# Designing a minibinder against a Fervidobacterium RNase H domain protein

The target was an RNase H type-1 domain-containing protein from Fervidobacterium, possibly one domain of it: MNGVIRVYTDGSYKNGMISYGFMLYGFGFDGTIKVSTSRPGTTLQNVEAELKAVLEALKYLKRNYGELNNYTIILCYDLELIKSILTNPRAQARNGYLRNYVEQFRILQQSLGCKILFEKVKGHYHEIHNRLDRAVRRKLNEVLASA

The starting design was a 65-residue minibinder with three helices: QVVPFTPEEEAEWDEFVEEQVRQVGGKGGAILRDLFDRFLESTDEDEQARILARIAALQAAKDRQ

A model of the two together, with the target as the first chain:
Amino acid sequence: MNGVIRVYTDGSYKNGMISYGFMLYGFGFDGTIKVSTSRPGTTLQNVEAELKAVLEALKYLKRNYGELNNYTIILCYDLELIKSILTNPRAQARNGYLRNYVEQFRILQQSLGCKILFEKVKGHYHEIHNRLDRAVRRKLNEVLASA
Amino acid sequence: QVVPFTPEEEAEWDEFVEEQVRQVGGKGGAILRDLFDRFLESTDEDEQARILARIAALQAAKDRQ
């Protein structure tokens, strides 16, 4: 059985905290949003948040479905740098933080057993991505307000 | 002491950089090009991370226009 899951990701950094989330369509998902926060583990700021959003989406899919051998995941990225980091060895080779995130990505992809494609968020789909963006920013502001 | 990349890897990176500079354009494009150059020249992982964060901020601002 072949299927497609679209994964939108977003991350934000503010005042020493990161917020990162994903939104899923396909395979029974109809805009499911999950958002997390944490303290940063690196100096990458919003780039760390964006990379963690990708990792958390894949972890979520692994936990809930195990293997997706006959599926294709389309990572719908907003930030071009994220695609470059995940796909271009040159962006990875000089930075240990980036290599660590890319290695986690590769392990998760292998564990899921699916094909991953990248697609830039475009045009009217920007409005769909804005739902995720607002959720990510709202969660970050809530955590910062209660500190 | 950096291990050289293949010509294909260097070309792919160069194409990526030029496309990003073109998409941002103008003053922002010039700033972005400088940031990519400084990223390549840096030998400090924390500095590299800060440069990437600035690159990401410029790309995000352009996409929201």

The site on the target included a stretch from Thr43 to Val47, much of the run of helices and loops from Asp78 to Arg99, and Lys120 on a strand. All structures and binding effects described here were computed, and would need experiments to confirm them. Each trial altered the best design so far, called the parent sequence, and was compared with it.

## The binder's opening loop and third helix

Trial 1 changed Val2 to Leu in the opening loop and Leu52 to Arg in helix 3. The variant was predicted to bind worse than the parent sequence and was dropped. Neither design could be placed reliably on the target, so contacts offered no explanation, and neither change could be blamed alone.

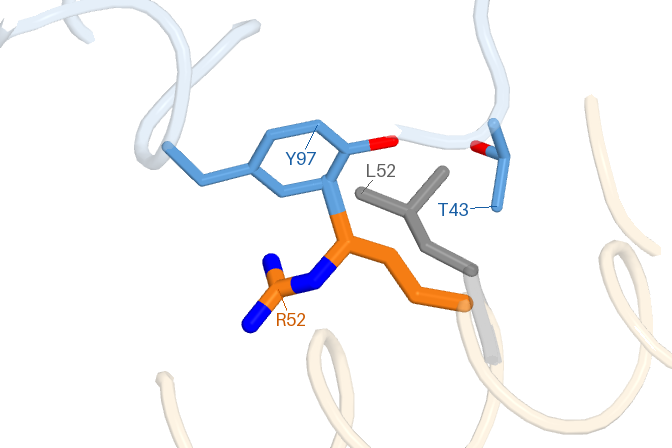
Leu52 to Arg near target Thr43 and Tyr97, with the old binder laid onto the new pose, the old side chain gray, the new one orange and target residues blue. The close-ups each come from a single predicted structure, whose polar contacts are dashed; the discussion ignores those that don't recur across predictions.

Trial 2 changed Arg64 to Asp at the end of helix 3, which seemed to do nothing for predicted binding. The charge was reversed, but the binder's placement remained uncertain, and Arg64 stayed.

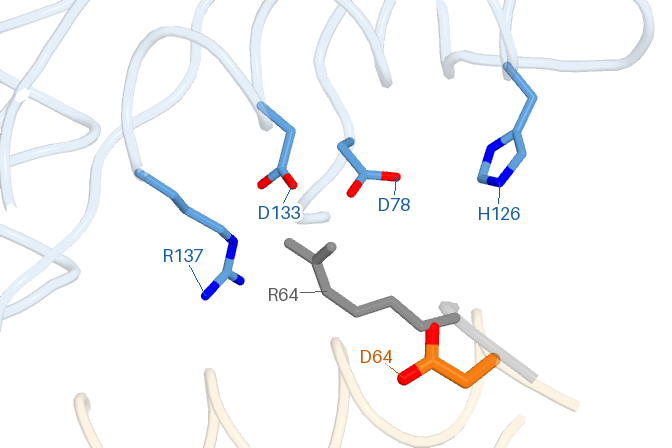
Arg64 to Asp, with target Asp78, His126, Asp133 and Arg137.

Following Val2 to Ala in the loop and Arg50 to Lys in helix 3, in trial 3, the target was expected to be bound about as well as by the parent sequence. Trimming one side chain and exchanging one positive group for another produced no dependable pose. Neither change was kept.

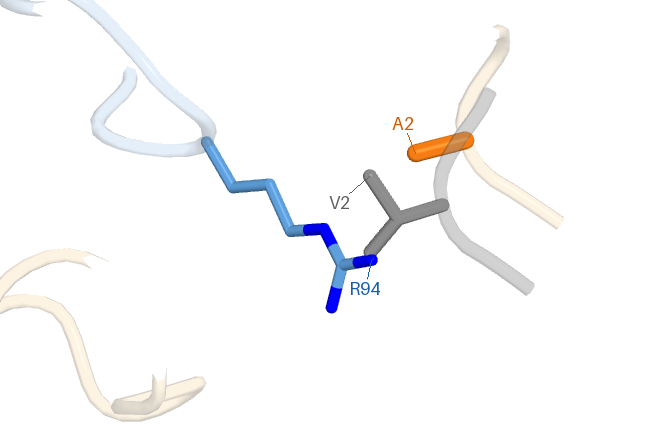
Val2 to Ala, with target Arg94.

In trial 4, modelled binding after Asp63 to Tyr moved neither up nor down. An aromatic ring in place of an acid late in helix 3 left the docking unresolved, and the parent sequence stood.

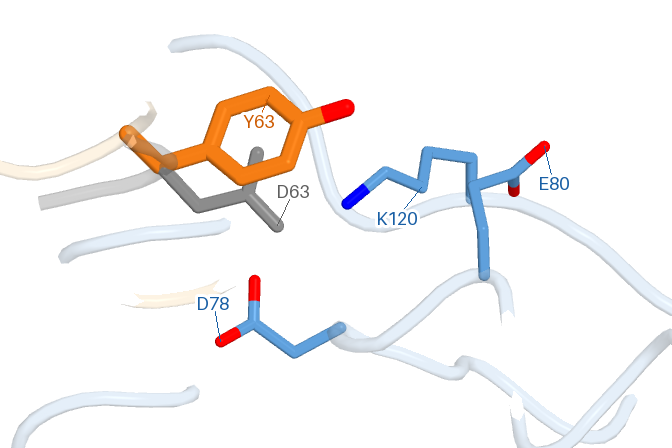
Asp63 to Tyr, with target Asp78, Glu80 and Lys120.

The Phe5 to Arg variant of trial 5 was predicted to bind about equally well. With either a ring or a positive charge at this loop position, there were no trustworthy contacts to compare. Phe5 remained.

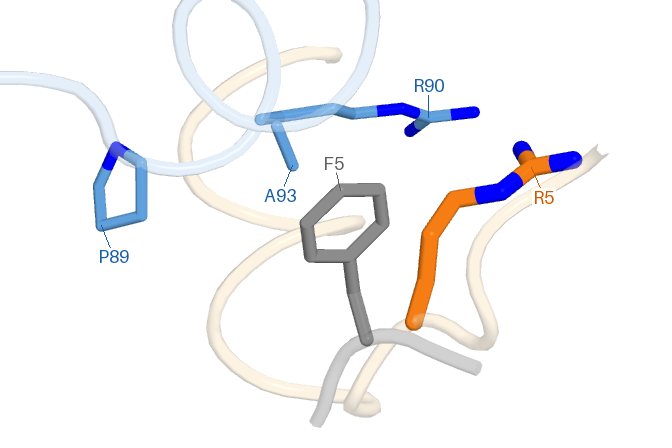
Phe5 to Arg, with target Pro89, Arg90 and Ala93.

Trial 6 changed Gln59 to Glu in helix 3, which seemed to help predicted binding, and the variant became the parent sequence. For the first time the binder took a well-defined position. Its Glu59 lay against target Leu79 and Glu80 and hydrogen-bonded to the backbone of Glu80 and Leu81.

Those last two residues begin a target helix. The first turn of a helix has unpaired backbone NH groups and a partial positive charge, so a carboxylate probably suited this spot better than the neutral amide of similar size.

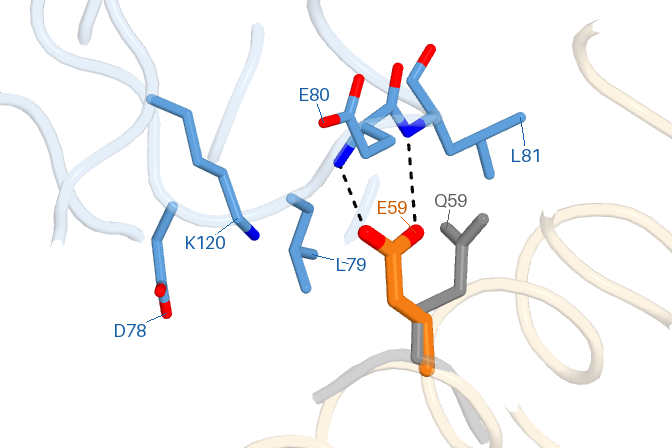
Gln59 to Glu, with target Asp78, Leu79, Glu80, Leu81 and Lys120.

## The binder's N-terminal side

Following Val3 to Met in trial 7, the target was expected to be bound about as well as by the parent sequence. Neither residue made lasting contact from the opening loop, so the longer side chain apparently had nothing to add. Val3 stayed.

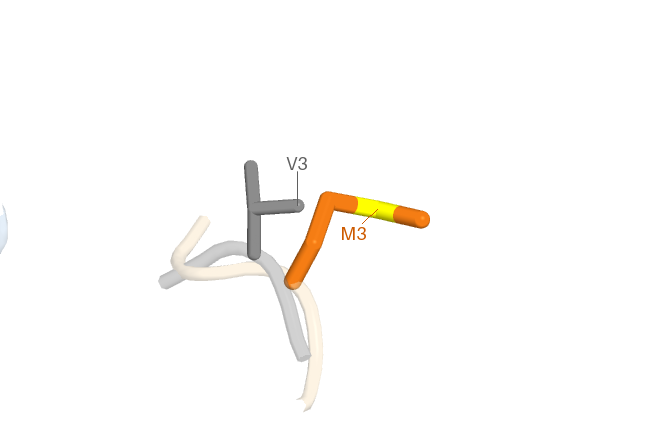
Val3 to Met, with no target residue near enough to be drawn.

In trial 8, computed binding after Glu9 to Arg in helix 1 stayed about level. Glu9 had rested against target Pro89 and made a backbone hydrogen bond to target Asn88, while Arg kept only the Pro89 contact. Charge seemed to matter little here, and the change was not adopted.

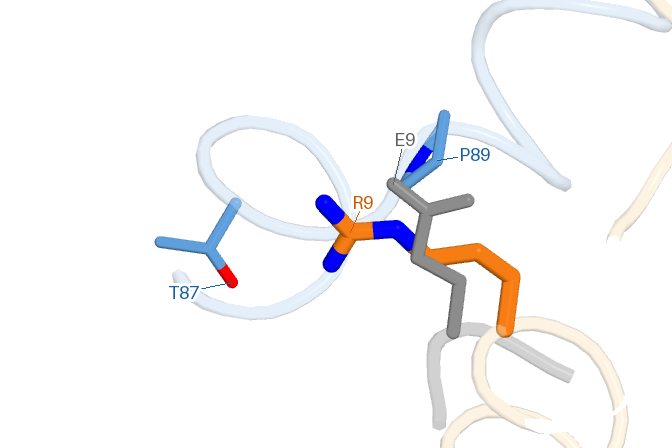
Glu9 to Arg, with target Thr87 and Pro89.

The Trp13 to Gln variant of trial 9 was predicted to bind far worse and was discarded. From helix 1, Trp13 had packed against target Asn88, Arg90 and Ala91. With Gln, the binder no longer had a reliable position. The broad indole ring probably gave this part of the target a surface to rest on that a smaller, flexible, polar side chain could not supply.

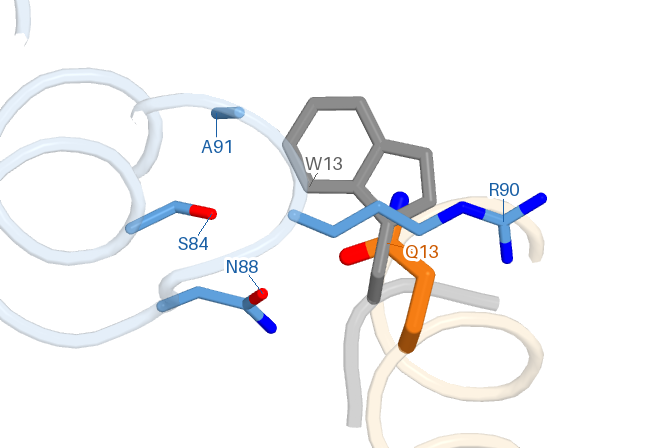
Trp13 to Gln, with the variant laid onto the earlier design's pose beside target Ser84, Asn88, Arg90 and Ala91.

## Along the face of helix 3

Trial 10 combined Glu12 to Arg in helix 1 with Glu59 to Phe in helix 3. The pair seemed to hurt predicted binding badly and was dropped. Glu12 had only grazed target Asn88, whereas Glu59 had held the backbone of target Glu80 and Leu81, and the variant could not be placed with confidence. A phenyl ring cannot replace those hydrogen bonds, which made position 59 the likelier cause, though the trial did not isolate it.

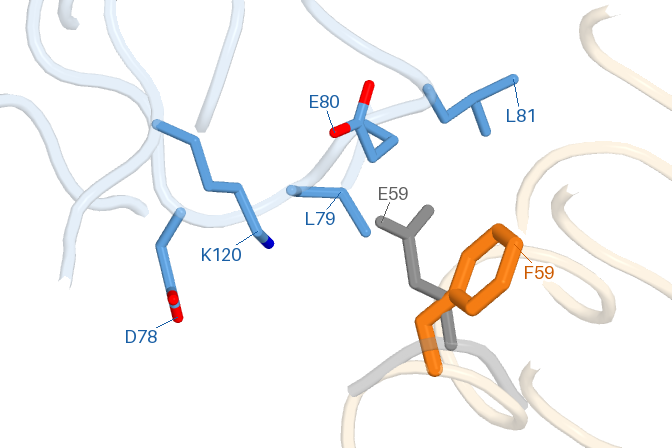
Glu59 to Phe, with target Asp78 through Leu81 and Lys120.

Following Ile55 to Leu in trial 11, binding was expected to roughly match that of the parent sequence. Ile55 had packed against target Leu81, which its isomer only brushed. Elsewhere, a backbone hydrogen bond formed between binder Ala53 and target Asn46, while that between binder Asp46 and target Thr43 disappeared. These small shifts may have balanced out, and Ile55 was retained.

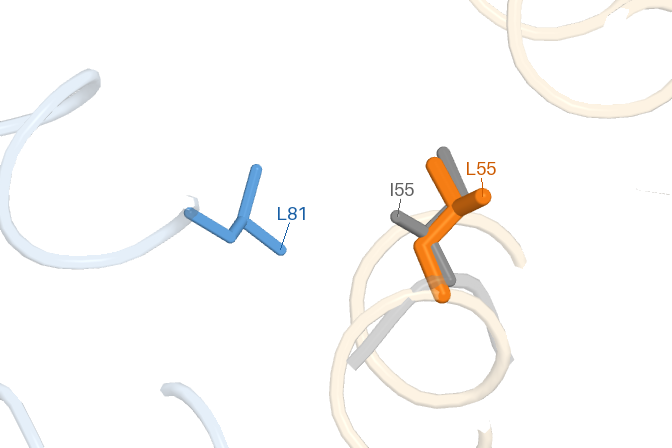
Ile55 to Leu, with target Leu81.

In trial 12, modelled binding after Asp46 to Lys and Glu59 to Asn fell sharply, and neither change was kept. Binder Asp46 had packed against target Thr43 and hydrogen-bonded to Thr43 and Tyr97, while Glu59 held the start of the target helix. The variant had no dependable pose. Lys cannot accept hydrogen bonds with its charged side chain, and Asn is neutral and shorter than Glu, so either change, or both, could have been responsible.

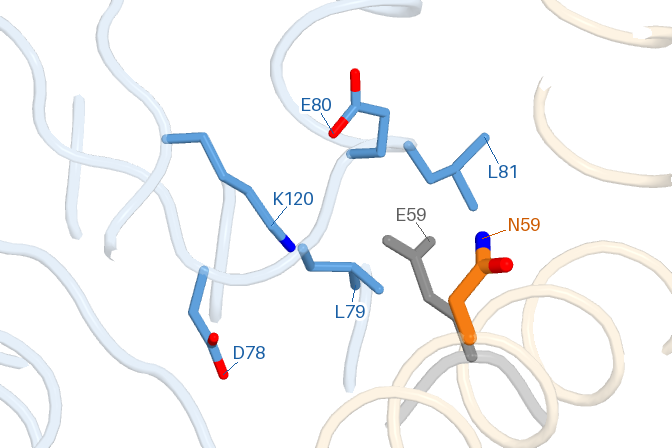
Glu59 to Asn, with target Asp78 through Leu81 and Lys120.

The Ala53 to Tyr variant of trial 13 was predicted to bind worse. Ala53 had sat against target Gln45, whereas Tyr lay against target Asn46. Distant contacts shifted too: binder Glu10 and Leu40 reached target Arg90, Trp13 left target Asn88, and binder Ser42 and Asp46 lost backbone hydrogen bonds to target Arg94 and Thr43, respectively. The large ring probably displaced the binder where a methyl group had allowed a close fit. Ala53 stayed.

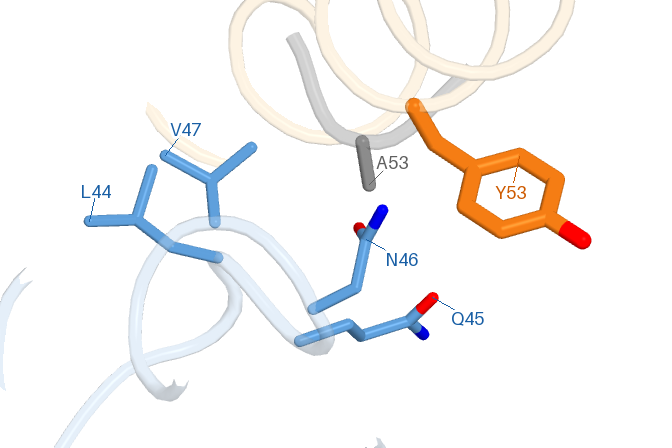
Ala53 to Tyr, with target Leu44, Gln45, Asn46 and Val47.

Trial 14 changed Gln48 to Asp, which seemed to hurt predicted binding and was not kept. Gln48 had hydrogen-bonded to target Asn95 and to the backbone of target Arg94. Asp still bonded to Asn95 and packed against it, but lost Arg94, perhaps because it is shorter and lacks a donor group. The backbones of binder Leu40 and Ser42 also let go of Arg94. New packing by binder Glu10 and Phe39 apparently did not compensate.

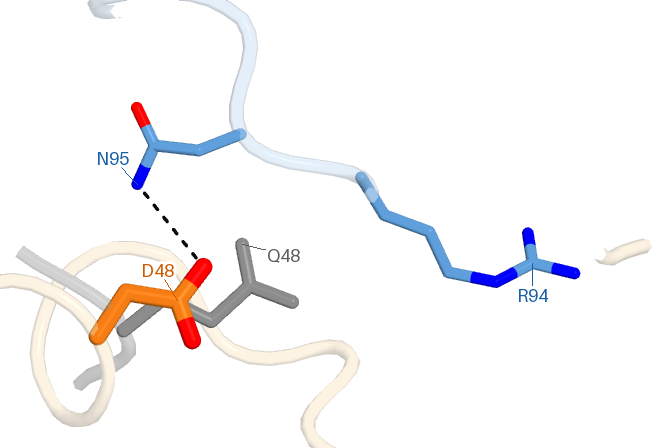
Gln48 to Asp, with target Arg94 and Asn95.

## Around target Arg90 and Asp78

Following Leu40 to Glu in helix 2, in trial 15, the target was expected to be bound better, and the variant became the parent sequence. Leu40 had offered only a backbone hydrogen bond to target Arg94. Glu instead formed a salt bridge with target Arg90, putting the side chain to use. That pairing seemed to outweigh the loss of Trp13's contact with target Asn88 and of binder Asp46's backbone bond to target Thr43.

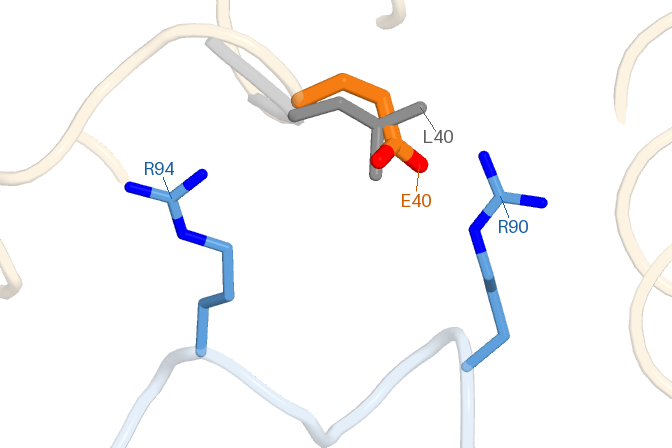
Leu40 to Glu, with target Arg90 and Arg94.

In trial 16, computed binding after Glu59 to Asp dropped steeply, so Glu59 stayed. Asp still touched target Leu79, but lost the packing against Glu80 and the hydrogen bonds to the backbone of Glu80 and Leu81. Binder Asp46 regained its backbone bond to target Thr43 without rescuing the design. Asp has the same charge as Glu and is one methylene shorter, which suggested that this position needed reach as well as charge.

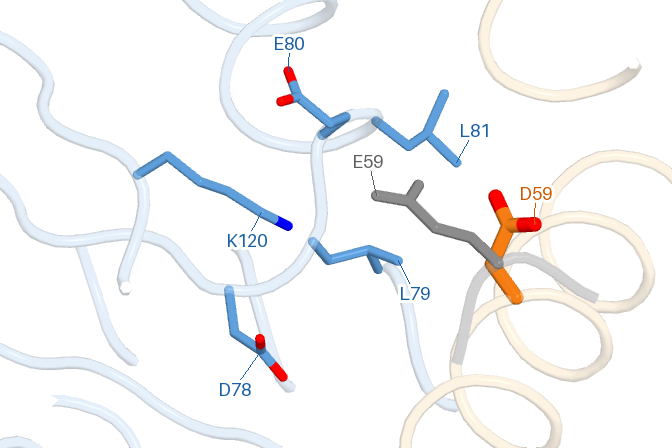
Glu59 to Asp, with target Asp78 through Leu81 and Lys120.

Trial 17 combined Glu40 to Asp in helix 2 with Asp63 to Leu in helix 3. Together they seemed to help predicted binding greatly, and both entered the parent sequence. Asp40 preserved the salt bridge to target Arg90. Asp63 had paired with target Lys120 but also sat close to the like charge of target Asp78; Leu gave up the pairing and packed against Asp78. Binder Val2, Val3 and Phe5 now engaged target Arg94, while Phe5 left target Ala93 and binder Phe16 left target Ser84.

Relief of charge repulsion was a plausible reason, although the shorter acid at position 40 may also have contributed, and neither change was tested alone. Tyr63 had removed the same charge without benefit in trial 4, but in a binder that lacked Glu59 and a settled pose.

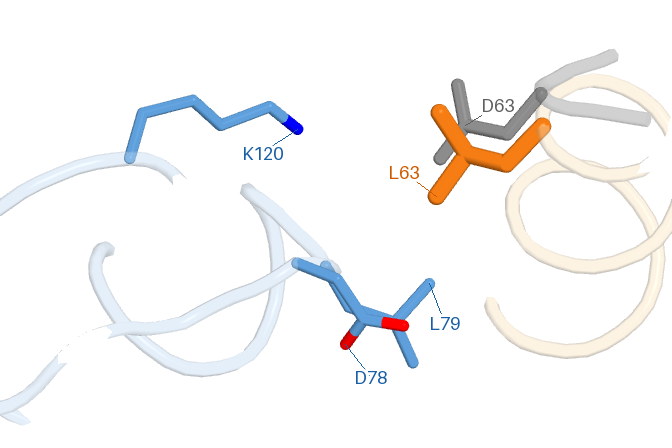
Asp63 to Leu, with target Asp78, Leu79 and Lys120.

## The first half of helix 3

The Leu52 to Trp variant of trial 18 was predicted to bind worse and was set aside. Leu52 had nestled among target Val47, Leu81 and Leu98. Trp kept Leu81 but otherwise lay against target Ile85 and Ala91, hydrogen-bonding to the Ala91 backbone. Binder Phe16 regained target Ser84, while binder Ala53 lost its backbone bond to target Asn46. This hydrophobic patch probably fitted Leu better than a larger residue, a reading also consistent with the paired change to Arg in trial 1.

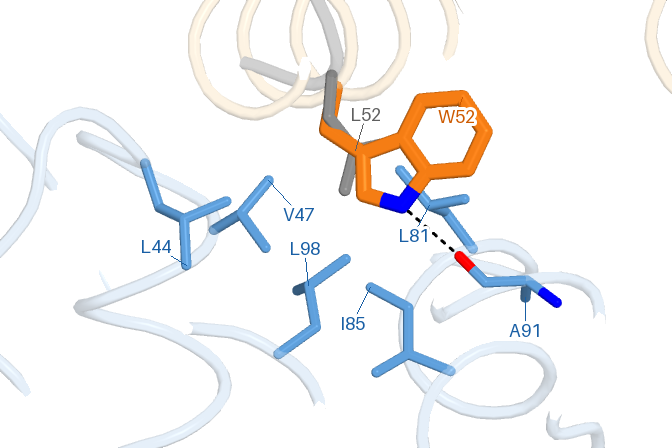
Leu52 to Trp, with target Leu44, Val47, Leu81, Ile85, Ala91 and Leu98.

Following Glu45 to Leu in trial 19, the target was expected to be bound less well than by the parent sequence, so Glu45 remained. Leu kept the backbone hydrogen bond to target Asn95 and packed against Asn95, Gly96 and Tyr97, but lost Glu's bond to the Gly96 backbone. Binder Val3 and Phe5 also left target Arg94, with Phe5 moving to target Ala93 and binder Phe39 moving from Ala93 to Arg94. The added packing apparently could not repay the lost polar contact and this rearrangement.

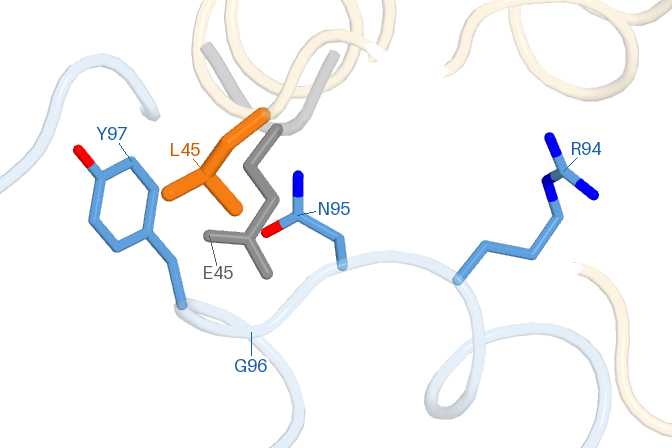
Glu45 to Leu, with target Arg94, Asn95, Gly96 and Tyr97.

## The whole interface

The best design came from trial 17 and was predicted to bind far better than the start. Its net changes were Leu40 to Asp, Gln59 to Glu and Asp63 to Leu.

Its sequence was: QVVPFTPEEEAEWDEFVEEQVRQVGGKGGAILRDLFDRFDESTDEDEQARILARIAALEAAKLRQ

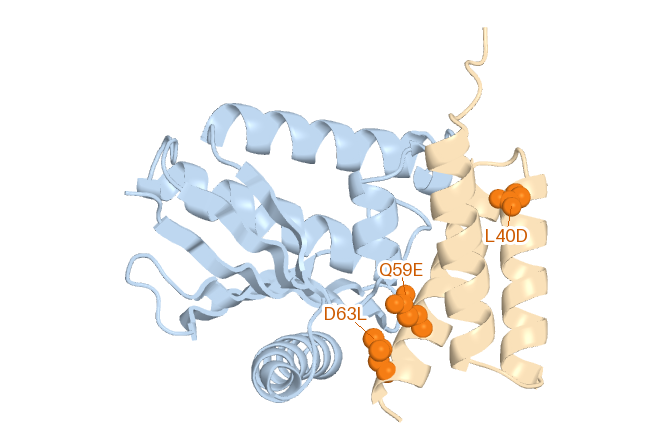
The final complex, with the target pale blue, the binder pale orange and the side chains that differ from the start as orange spheres.

The predictions most clearly favored Glu at binder position 59, with the charge and length to reach the backbone of target Glu80 and Leu81, and Trp at 13, lying against target Arg90 and Ala91. They also favored an acid at 40 to pair with target Arg90 and, together with Asp40, Leu at 63 beside target Asp78.

Along helix 3, they preferred Leu52 in the patch formed by target Val47, Leu81 and Leu98, a small Ala53 against target Gln45, and hydrogen-bonding Glu45 and Gln48 facing target Gly96 and Asn95. Binder Asp46 bonded to target Thr43 and Tyr97, although its contribution was never isolated. The substitutions tried at binder positions 3, 9 and 55 made little difference.

The predictions argued against shortening or neutralizing Glu59, replacing the ring at 13 with a smaller polar group, adding bulk at 52 or 53, and trading the hydrogen bonds at 45 or 48 for extra packing.